Fitting a small helical binder to a bacterial glutathione transferase

An oily protein surface poses a problem of shape. Burying nonpolar side chains away from water is favorable, but such a surface offers few hydrogen bonds to steer a partner into place. This site on a bacterial glutathione transferase is mostly of that kind: helices lined with aliphatic, methionine and phenylalanine side chains, with a few polar and charged groups among them.

The target sequence is: MITVHYLENSRAHRILWLLEELGVDYEVKTYARGPDMRAPKSLKAVHPLGKSPVIEDGGKVYAESGAIIEYLLDTYADGAFRPKHGTDGYRRYVYWLHYAEGSAMPLLVMKLLFSRIPRQVPFFLRPVANMISKGVASQFVDPQLADHTAYWESELAKDGLFAGSELTGADFAMSFPVEAAMSRVDGINDRPAIRRYLETIRARPAYQRALKKGGAYVYANS

The starting design, a 64-residue minibinder, is: SQIAKEAALELIKLTLKYAEEIREEMGWIDAAEELEQVAEWLKEKAREANDDGDKEYARRIDAL

In silico complex, binder last:
Amino acid sequence: MITVHYLENSRAHRILWLLEELGVDYEVKTYARGPDMRAPKSLKAVHPLGKSPVIEDGGKVYAESGAIIEYLLDTYADGAFRPKHGTDGYRRYVYWLHYAEGSAMPLLVMKLLFSRIPRQVPFFLRPVANMISKGVASQFVDPQLADHTAYWESELAKDGLFAGSELTGADFAMSFPVEAAMSRVDGINDRPAIRRYLETIRARPAYQRALKKGGAYVYANS
Amino acid sequence: SQIAKEAALELIKLTLKYAEEIREEMGWIDAAEELEQVAEWLKEKAREANDDGDKEYARRIDAL
């Protein structure tokens, strides 16, 4: 029995979606963030760093989204969702699997932080804090996000998915960055290949089952 | 104005706080360093905007 330790409104949805595609039994343990946005102490009892997603299977704990995806594919997929080793599809799969957490997520988190920081200042400072925060984002974050999302568009235009025309672990990994970007990157809604990618993954019955089992996921309708 | 000065100080503090949290909780060292560079940029802009020469404001910027 797999247990998914799910921190609310996190990138754990893509793990639930993968589990539904694999048809394996699992349960979800949901954790709320504290008022200080820190992970609750109960999550640190599962893994010392208190990160999400974290899964348990057979009494062992697995952390890091990329490592979790590889573990699930190795253990339960029987060759599905991974291109054959030695092919160009395999090279692209490995790249995007690592890109999601190494390149995409830090920029998206920075964008989110600068959009939320003004809400944490005293209310009478908030209008000025908003103006400054927007200036920082436009200087340091938005140009990088524009470059990265143009890159996603170009790559998705080739075959419809990140590592080819068939779903791979890379598409599960990249689903959260793309969905998070839809509310954070100006003009991204006009990118036809990105929109088609989202339509493709959201049309899958397994994606819809994951939404029902995981509860609310604010990015599903982005 | 005094409101703008206080807002700048709060943003610098919060930016540095999040840089430390990202470093410690997520291990995203490069992103933490980028946030530290943003904080230094904000300090520079705050100093440039100190056109009335407010010495207490300058001291508070330097203390961050």
């Amino acid at each position: 029995m797999i247990t998914v330790h799910y921190l609310e409104n996190s990138r754990a949805h893509r793990i639930l979606w993968l589990l539904e595609e694999l048809g394996v039994d699992y349960e979800v343990k949901t954790y709320a963030r504290g008022p200080d946005m820190r992970a609750p102490k109960s999550l640190k009892a599962v893994h010392p760093l208190g990160k999400s997603p974290v899964i348990e299977d057979g009494g062992k704990v697995y952390a890091e989204s990329g490592a979790i995806i590889e573990y699930l594919l190795d253990t339960y997929a029987d060759g599905a969702f991974r291109p054959k080793h030695g092919t160009d599809g395999y090279r692209r799969y490995v790249y995007w699997l690592h890109y999601a957490e190494g390149s995409a997520m830090p920029l998206l988190v920075m964008k989110l932080l600068f959009s939320r920081i003004p809400r944490q200042v005293p209310f009478f400072l908030r209008p000025v804090a908003n103006m400054i925060s927007k200036g920082v984002a436009s200087q340091f974050v938005d140009p990088q996000l524009a470059d990265h999302t143009a890159y996603w568009e170009s790559e998705l235009a080739k075959d419809g998915l990140f590592a080819g025309s068939e779903l791979t672990g890379a598409d599960f990994a990249m689903s959260f960055p793309v969905e998070a970007a839809m509310s954070r990157v100006d003009g991204i809604n006009d990118r036809p290949a990105i929109r088609r990618y989202l339509e493709t993954i959201r049309a899958r019955p397994a994606y819809q089952r994951a939404l029902k089992k995981g509860g609310a996921y604010v990015y599903a309708n982005s | 104005s005094q409101i703008a000065k206080e807002a700048a100080l709060e943003l610098i503090k919060l930016t540095l706080k999040y840089a430390e949290e990202i470093r410690e909780e997520m291990g995203w060292i490069d992103a933490a360093e980028e946030l530290e560079q943003v904080a230094e940029w904000l300090k520079e802009k705050a100093r440039e905007a100190n056109d009335d020469g407010d010495k207490e404001y300058a001291r508070r910027i330097d203390a961050l």

All structures and outcomes here are computed predictions, and none comes from an experiment. The binder meets the target with two helices and the loop between them. Each step makes one or two swaps in the template, meaning the best design so far, and is compared with it.

Step 1 is Gln2Arg, at the start of the binder's first helix, where Gln2 has no lasting contact with the target. Would dropping this swap from the panel mean missing a better binder?

Prediction: No, it binds about the same, and the template stays. Arg2 does not settle against the target either, which probably explains why the added charge matters so little.

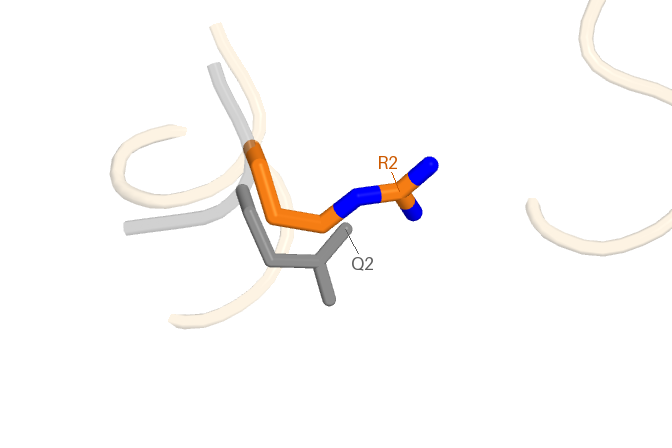
Gln2Arg is shown with the old side chain in gray and the new in orange; target residues are blue in close-ups, but none is near enough to appear here. Here and below, any dashes link polar atoms that lie close in one sampled model; the text counts only contacts that most of the models share.

Step 2 is Ala7Ile. The methyl group of Ala7, in the first helix, rests against the target's Val128. Is this variant worth pursuing for binding?

Prediction: No, it is expected to bind worse. The variant cannot be placed on the target with confidence, so its contacts are unknown. A plausible reading is that the helices sit too close here to admit a branched side chain.

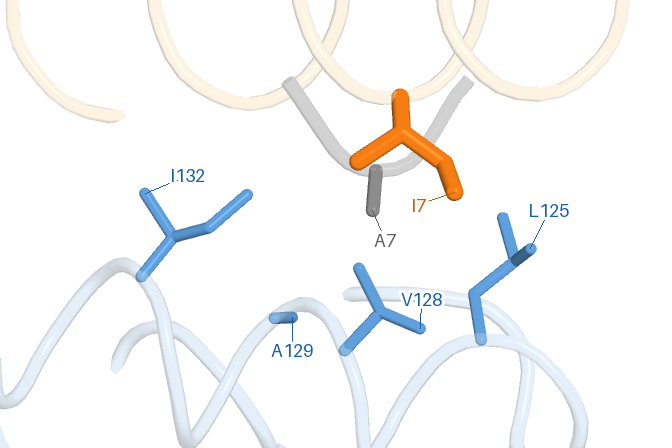
Ala7Ile is shown with target residues Leu125, Val128, Ala129 and Ile132.

Step 3, Ala7Glu, replaces the same alanine beside the target's Val128 with an acid. With glutamate there, would the binder hold the target more firmly?

Prediction: No, less firmly, and again no reliable bound structure emerges. Glutamate is larger than alanine too, and it may pay a further price for bringing a charge into nonpolar surroundings. Ala7 stays.

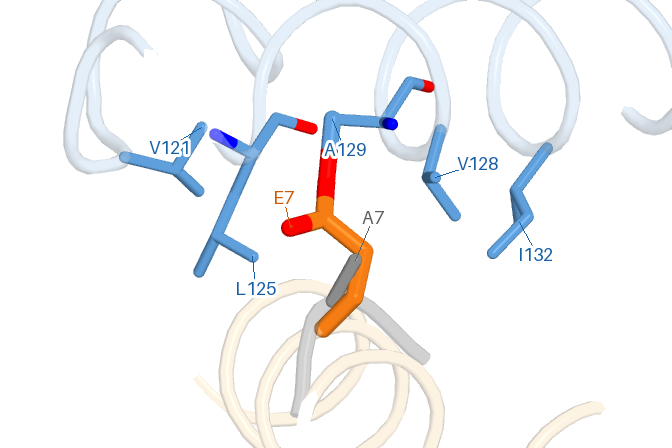
Ala7Glu is shown with target residues Val121, Leu125, Val128, Ala129 and Ile132.

Step 4 is Ala4Ile, one helical turn earlier, where Ala4 only grazes the target's Val128. Does this swap make the binder less effective?

Prediction: No, it is equally effective in the model, and the template is unchanged. Ile4 now leans on Val128. Elsewhere, binder Glu25 gains a backbone hydrogen bond to target Lys51, while binder Trp28 loses contact with target Arg11. Position 4 seems to lie at the rim, where bulk fits but earns little.

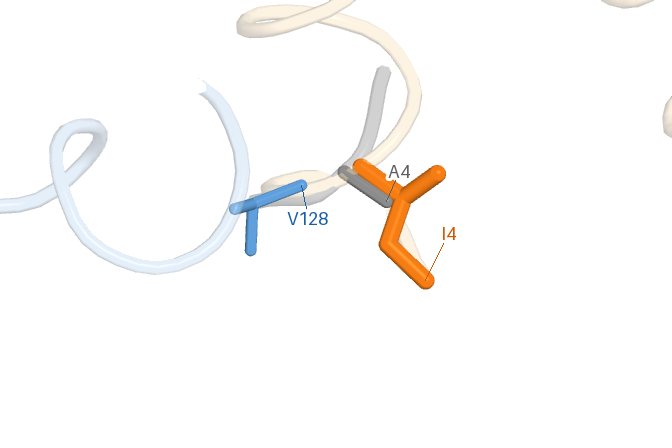
Ala4Ile is shown beside the target's Val128.

Step 5 is Glu25Gln, near the end of the first helix. Glu25 makes only glancing contact with the target's Arg38 and Lys51. Can this variant out-bind the template?

Prediction: No, it ties and is not carried forward. Gln25 lies against Arg38, and the tie suggests that the negative charge contributes little in this template.

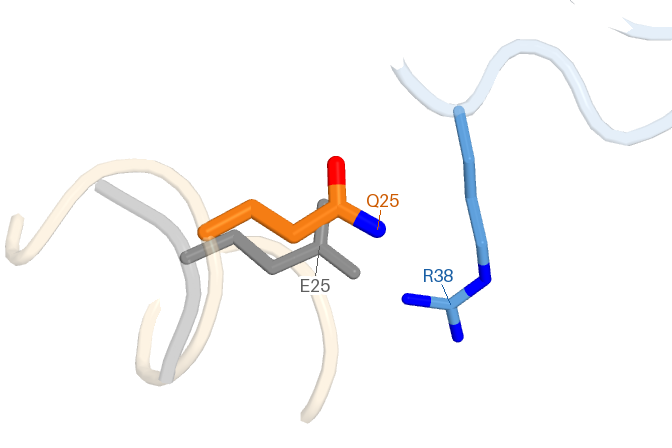
Glu25Gln is shown beside the target's Arg38.

Step 6 is Val38Tyr, in the second helix, where Val38 nestles among the target's Phe114, Val136 and Phe140. Would leaving this swap out mean overlooking a better binder?

Prediction: No, leave it out; computed binding declines. The model finds no trustworthy arrangement for the complex. Aromatic neighbors can suit tyrosine, but its ring and hydroxyl probably need more room than this spot offers.

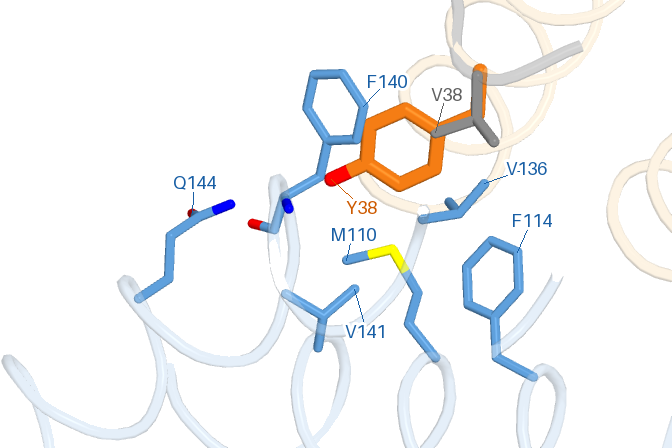
Val38Tyr is shown with target residues including Met110, Phe114, Val136 and Phe140.

Step 7 is Glu25His, replacing the glutamate that brushes the target's Arg38 and Lys51. Is the histidine variant worth following up?

Prediction: Not for binding, which is unchanged in the model, so Glu25 stays. His25 makes a backbone hydrogen bond to Lys51. Such a bond need not depend on the side chain, and it brings no evident gain.

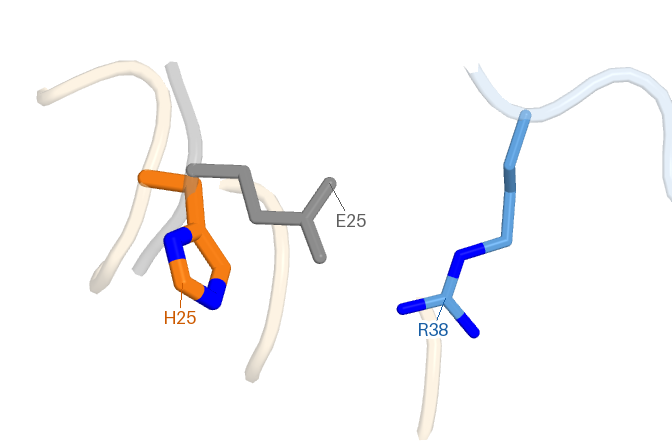
Glu25His is shown beside the target's Arg38.

Step 8 pairs Leu11Ser with Trp41Leu. Leu11, in the first helix, sits against the target's Ile117, Ala129 and Ile132, while Trp41, in the second, covers the target's Val136, Gln139 and Phe140. With both swaps, would the binder grip more firmly?

Prediction: No, about as firmly as before, and neither swap is kept. Ser11 hardly reaches the old partners, and Leu41 retains only Phe140. Binder Ala7 and Thr15 pick up target Ala129 and Phe114, respectively, while binder Tyr18 stops packing against target Gln120. The helix may settle in a way that offsets the lost surface, but the two swaps cannot be judged separately.

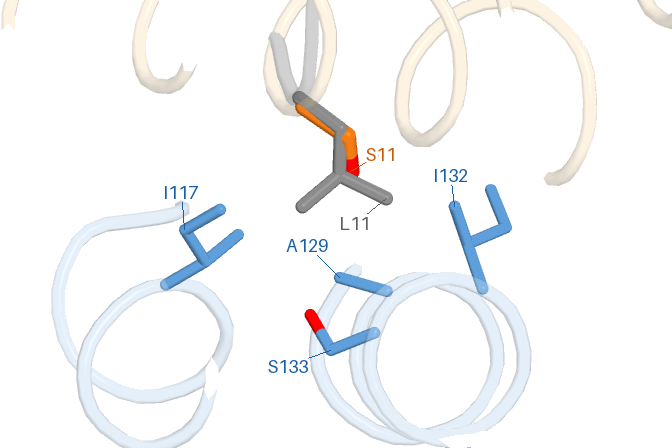
Leu11Ser is shown with target residues Ile117, Ala129, Ile132 and Ser133.

Step 9, Glu25Asn, puts a short amide in place of the glutamate that skims the target's Arg38 and Lys51. Can it bind more tightly than the template?

Prediction: No, the two come out level, and the template stands. Asn25 only just reaches Lys51. As with glutamine and histidine, this suggests that little rests on this side chain.

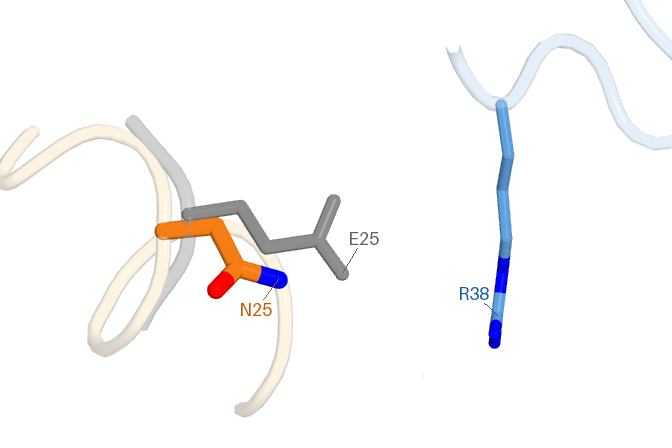
Glu25Asn is shown beside the target's Arg38.

Step 10 is Tyr18Val. Tyr18, in the first helix, lies across the target's Leu113, Ile117 and Gln120 and forms a hydrogen bond with that glutamine. Can the valine variant out-bind the template?

Prediction: No, it falls short, and its placement on the target is uncertain. Valine is nonpolar but has neither the ring's reach nor the hydroxyl, so it probably gives up packing and the hydrogen bond together. Tyr18 stays.

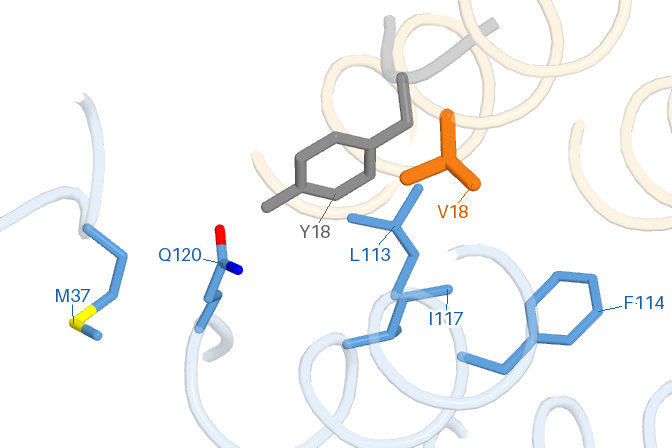
Tyr18Val is shown with target residues Met37, Leu113, Phe114, Ile117 and Gln120.

Step 11 combines Ala7Val and Glu25Asp. Ala7 rests on the target's Val128, and Glu25 lightly touches the target's Arg38 and Lys51. Would dropping this pair mean missing a better binder?

Prediction: No, drop it; modelled binding declines, with no dependable complex to inspect. Val7 is the likelier cause, since other enlargements of Ala7 hurt and other swaps of Glu25 do not, but neither change is tested alone.

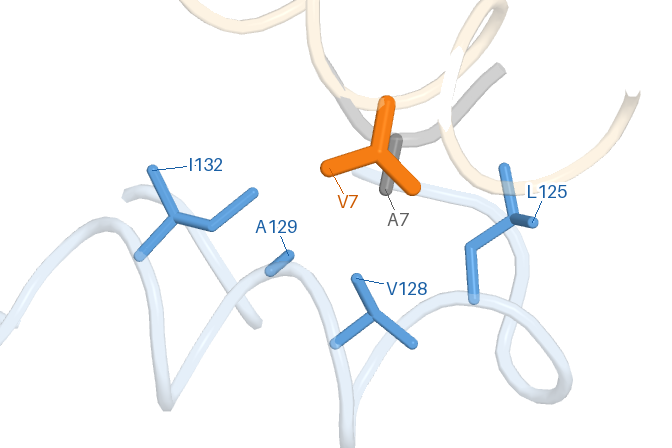
Ala7Val is shown with target residues Leu125, Val128, Ala129 and Ile132.

Step 12 is Trp28Ala, in the loop between the binder's helices. Trp28 spreads over the target's Arg11, Met105, Pro106 and Val109. Is this variant worth pursuing for binding?

Prediction: No, it is expected to bind worse, so Trp28 stays. No convincing bound structure is found. A methyl group cannot cover what the broad indole ring does, and the loop probably loses an anchor.

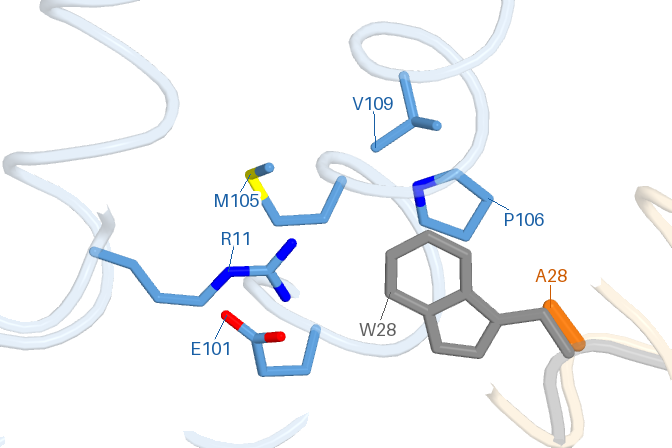
Trp28Ala is shown with target residues Arg11, Glu101, Met105, Pro106 and Val109.

Step 13 is Ile22Phe, in the first helix, where Ile22 scarcely reaches the target's Val109 and Leu113. With phenylalanine there, would the binder hold on more firmly?

Prediction: Yes, far more firmly, and this variant becomes the template. Phe22 presses against the target's Val109, Met110 and Leu113, so the longer, flat side chain seems to fill a nonpolar gap that isoleucine leaves open. Binder Leu11 also gains contact with target Ser133, the backbone hydrogen bond to target Lys51 passes from binder Met26 to Glu25, and binder Trp28 parts from target Arg11.

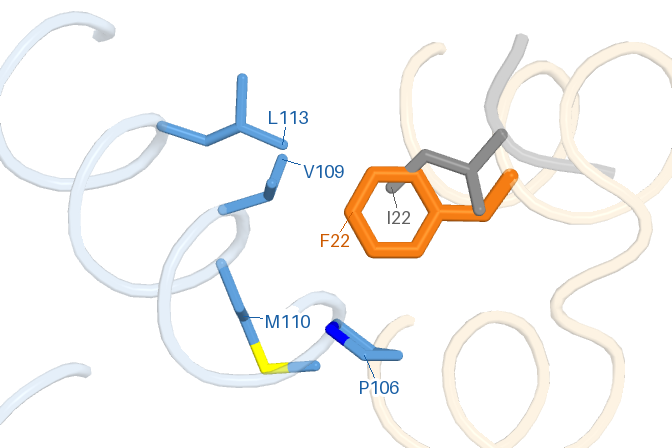
Ile22Phe is shown with target residues Pro106, Val109, Met110 and Leu113.

Step 14 adds Val38Ile and Asp51Ser to the Phe22 template. Val38 touches the target's Phe114, Val136 and Phe140, while Asp51, in a binder loop, has no consistent contact with the target. Does the pair make the binder less effective?

Prediction: No, it is more effective in the model, and both swaps join the template. Ile38 keeps the same partners, Ser51 remains out of contact, and binder Leu11 loses target Ser133. These contacts do not explain the gain. One extra carbon may improve the fit where tyrosine is too large, but Asp51Ser could also contribute.

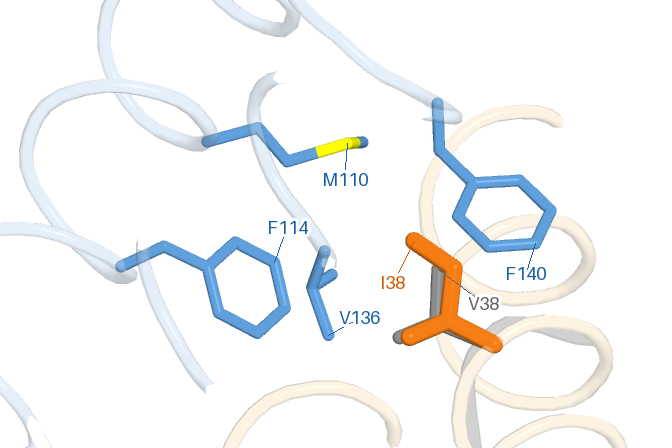
Val38Ile is shown with target residues Met110, Phe114, Val136 and Phe140.

Step 15 is Leu11Val, shortening the leucine that sits against the target's Ile117, Ala129 and Ile132. Can this variant out-bind the template?

Prediction: Yes, it can, and the swap is kept. Val11 holds the same partners. The binder's Thr15, Glu21 and Phe22 gain contacts with the target's Phe114, Arg38 and Pro106, respectively, while its Tyr18, Glu34 and Leu35 lose packing against the target's Gln120, Met110 and Leu113. Thr15 also meets Phe114 in the variant carrying Ser11, so a shorter residue may let the helix settle differently, with valine preserving nonpolar contact that serine largely gives up.

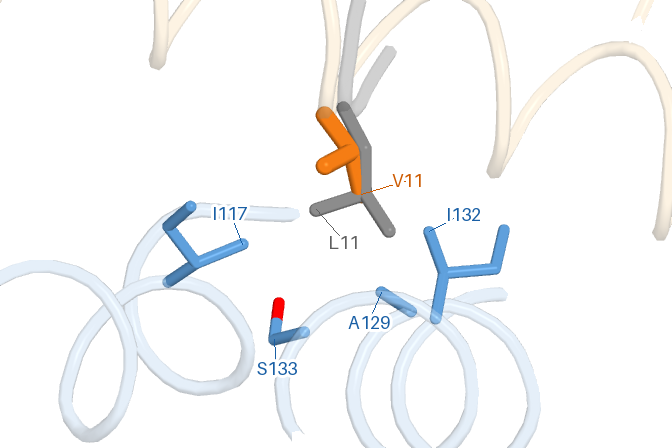
Leu11Val is shown with target residues Ile117, Ala129, Ile132 and Ser133.

The best design of the series carries Leu11Val, Ile22Phe, Val38Ile and Asp51Ser. It is predicted to bind far better than the start, and its interface is modelled with confidence.

Its sequence is: SQIAKEAALEVIKLTLKYAEEFREEMGWIDAAEELEQIAEWLKEKAREANSDGDKEYARRIDAL

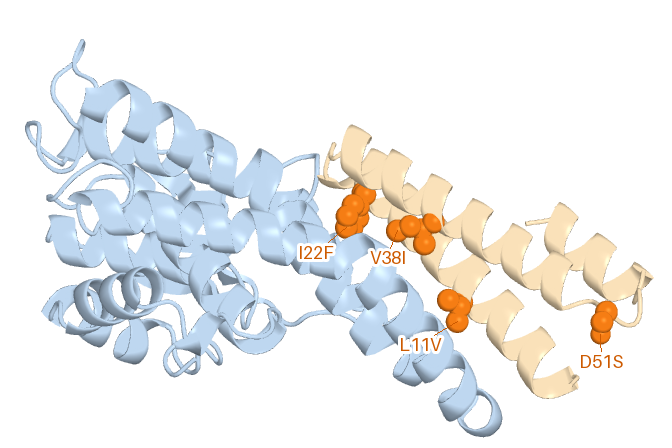
The whole final complex is shown with the target in pale blue, the binder in pale orange and the side chains that differ from the start as orange spheres.

For this target, the predictions favor a nonpolar face sized position by position. Large aromatic side chains suit the later part of the binder's first helix and the loop. Tyr18 covers target Leu113 and Ile117 and hydrogen bonds to Gln120, and Trp28 covers target Met105, Pro106 and Val109. Between them, Phe22 lies on target Pro106, Val109, Met110 and Leu113 and gives the largest predicted gain.

Elsewhere, the predictions favor compact side chains on the binder: alanine at 7 against target Val128 and Ala129, valine at 11 against target Ile117, Ala129 and Ile132, and a branched aliphatic residue at 38 against target Val136 and Phe140, with isoleucine tested only alongside Ser51. In the final model, binder Glu21 and Glu25 form salt bridges with target Arg38, and binder Glu34 hydrogen bonds to target Gln144, though no step shows that these polar links are needed. Single swaps at binder positions 2, 4 and 25 change little. The moves to avoid, on these predictions, are enlarging Ala7, placing a ring as big as tyrosine at 38, and trimming Tyr18 or Trp28.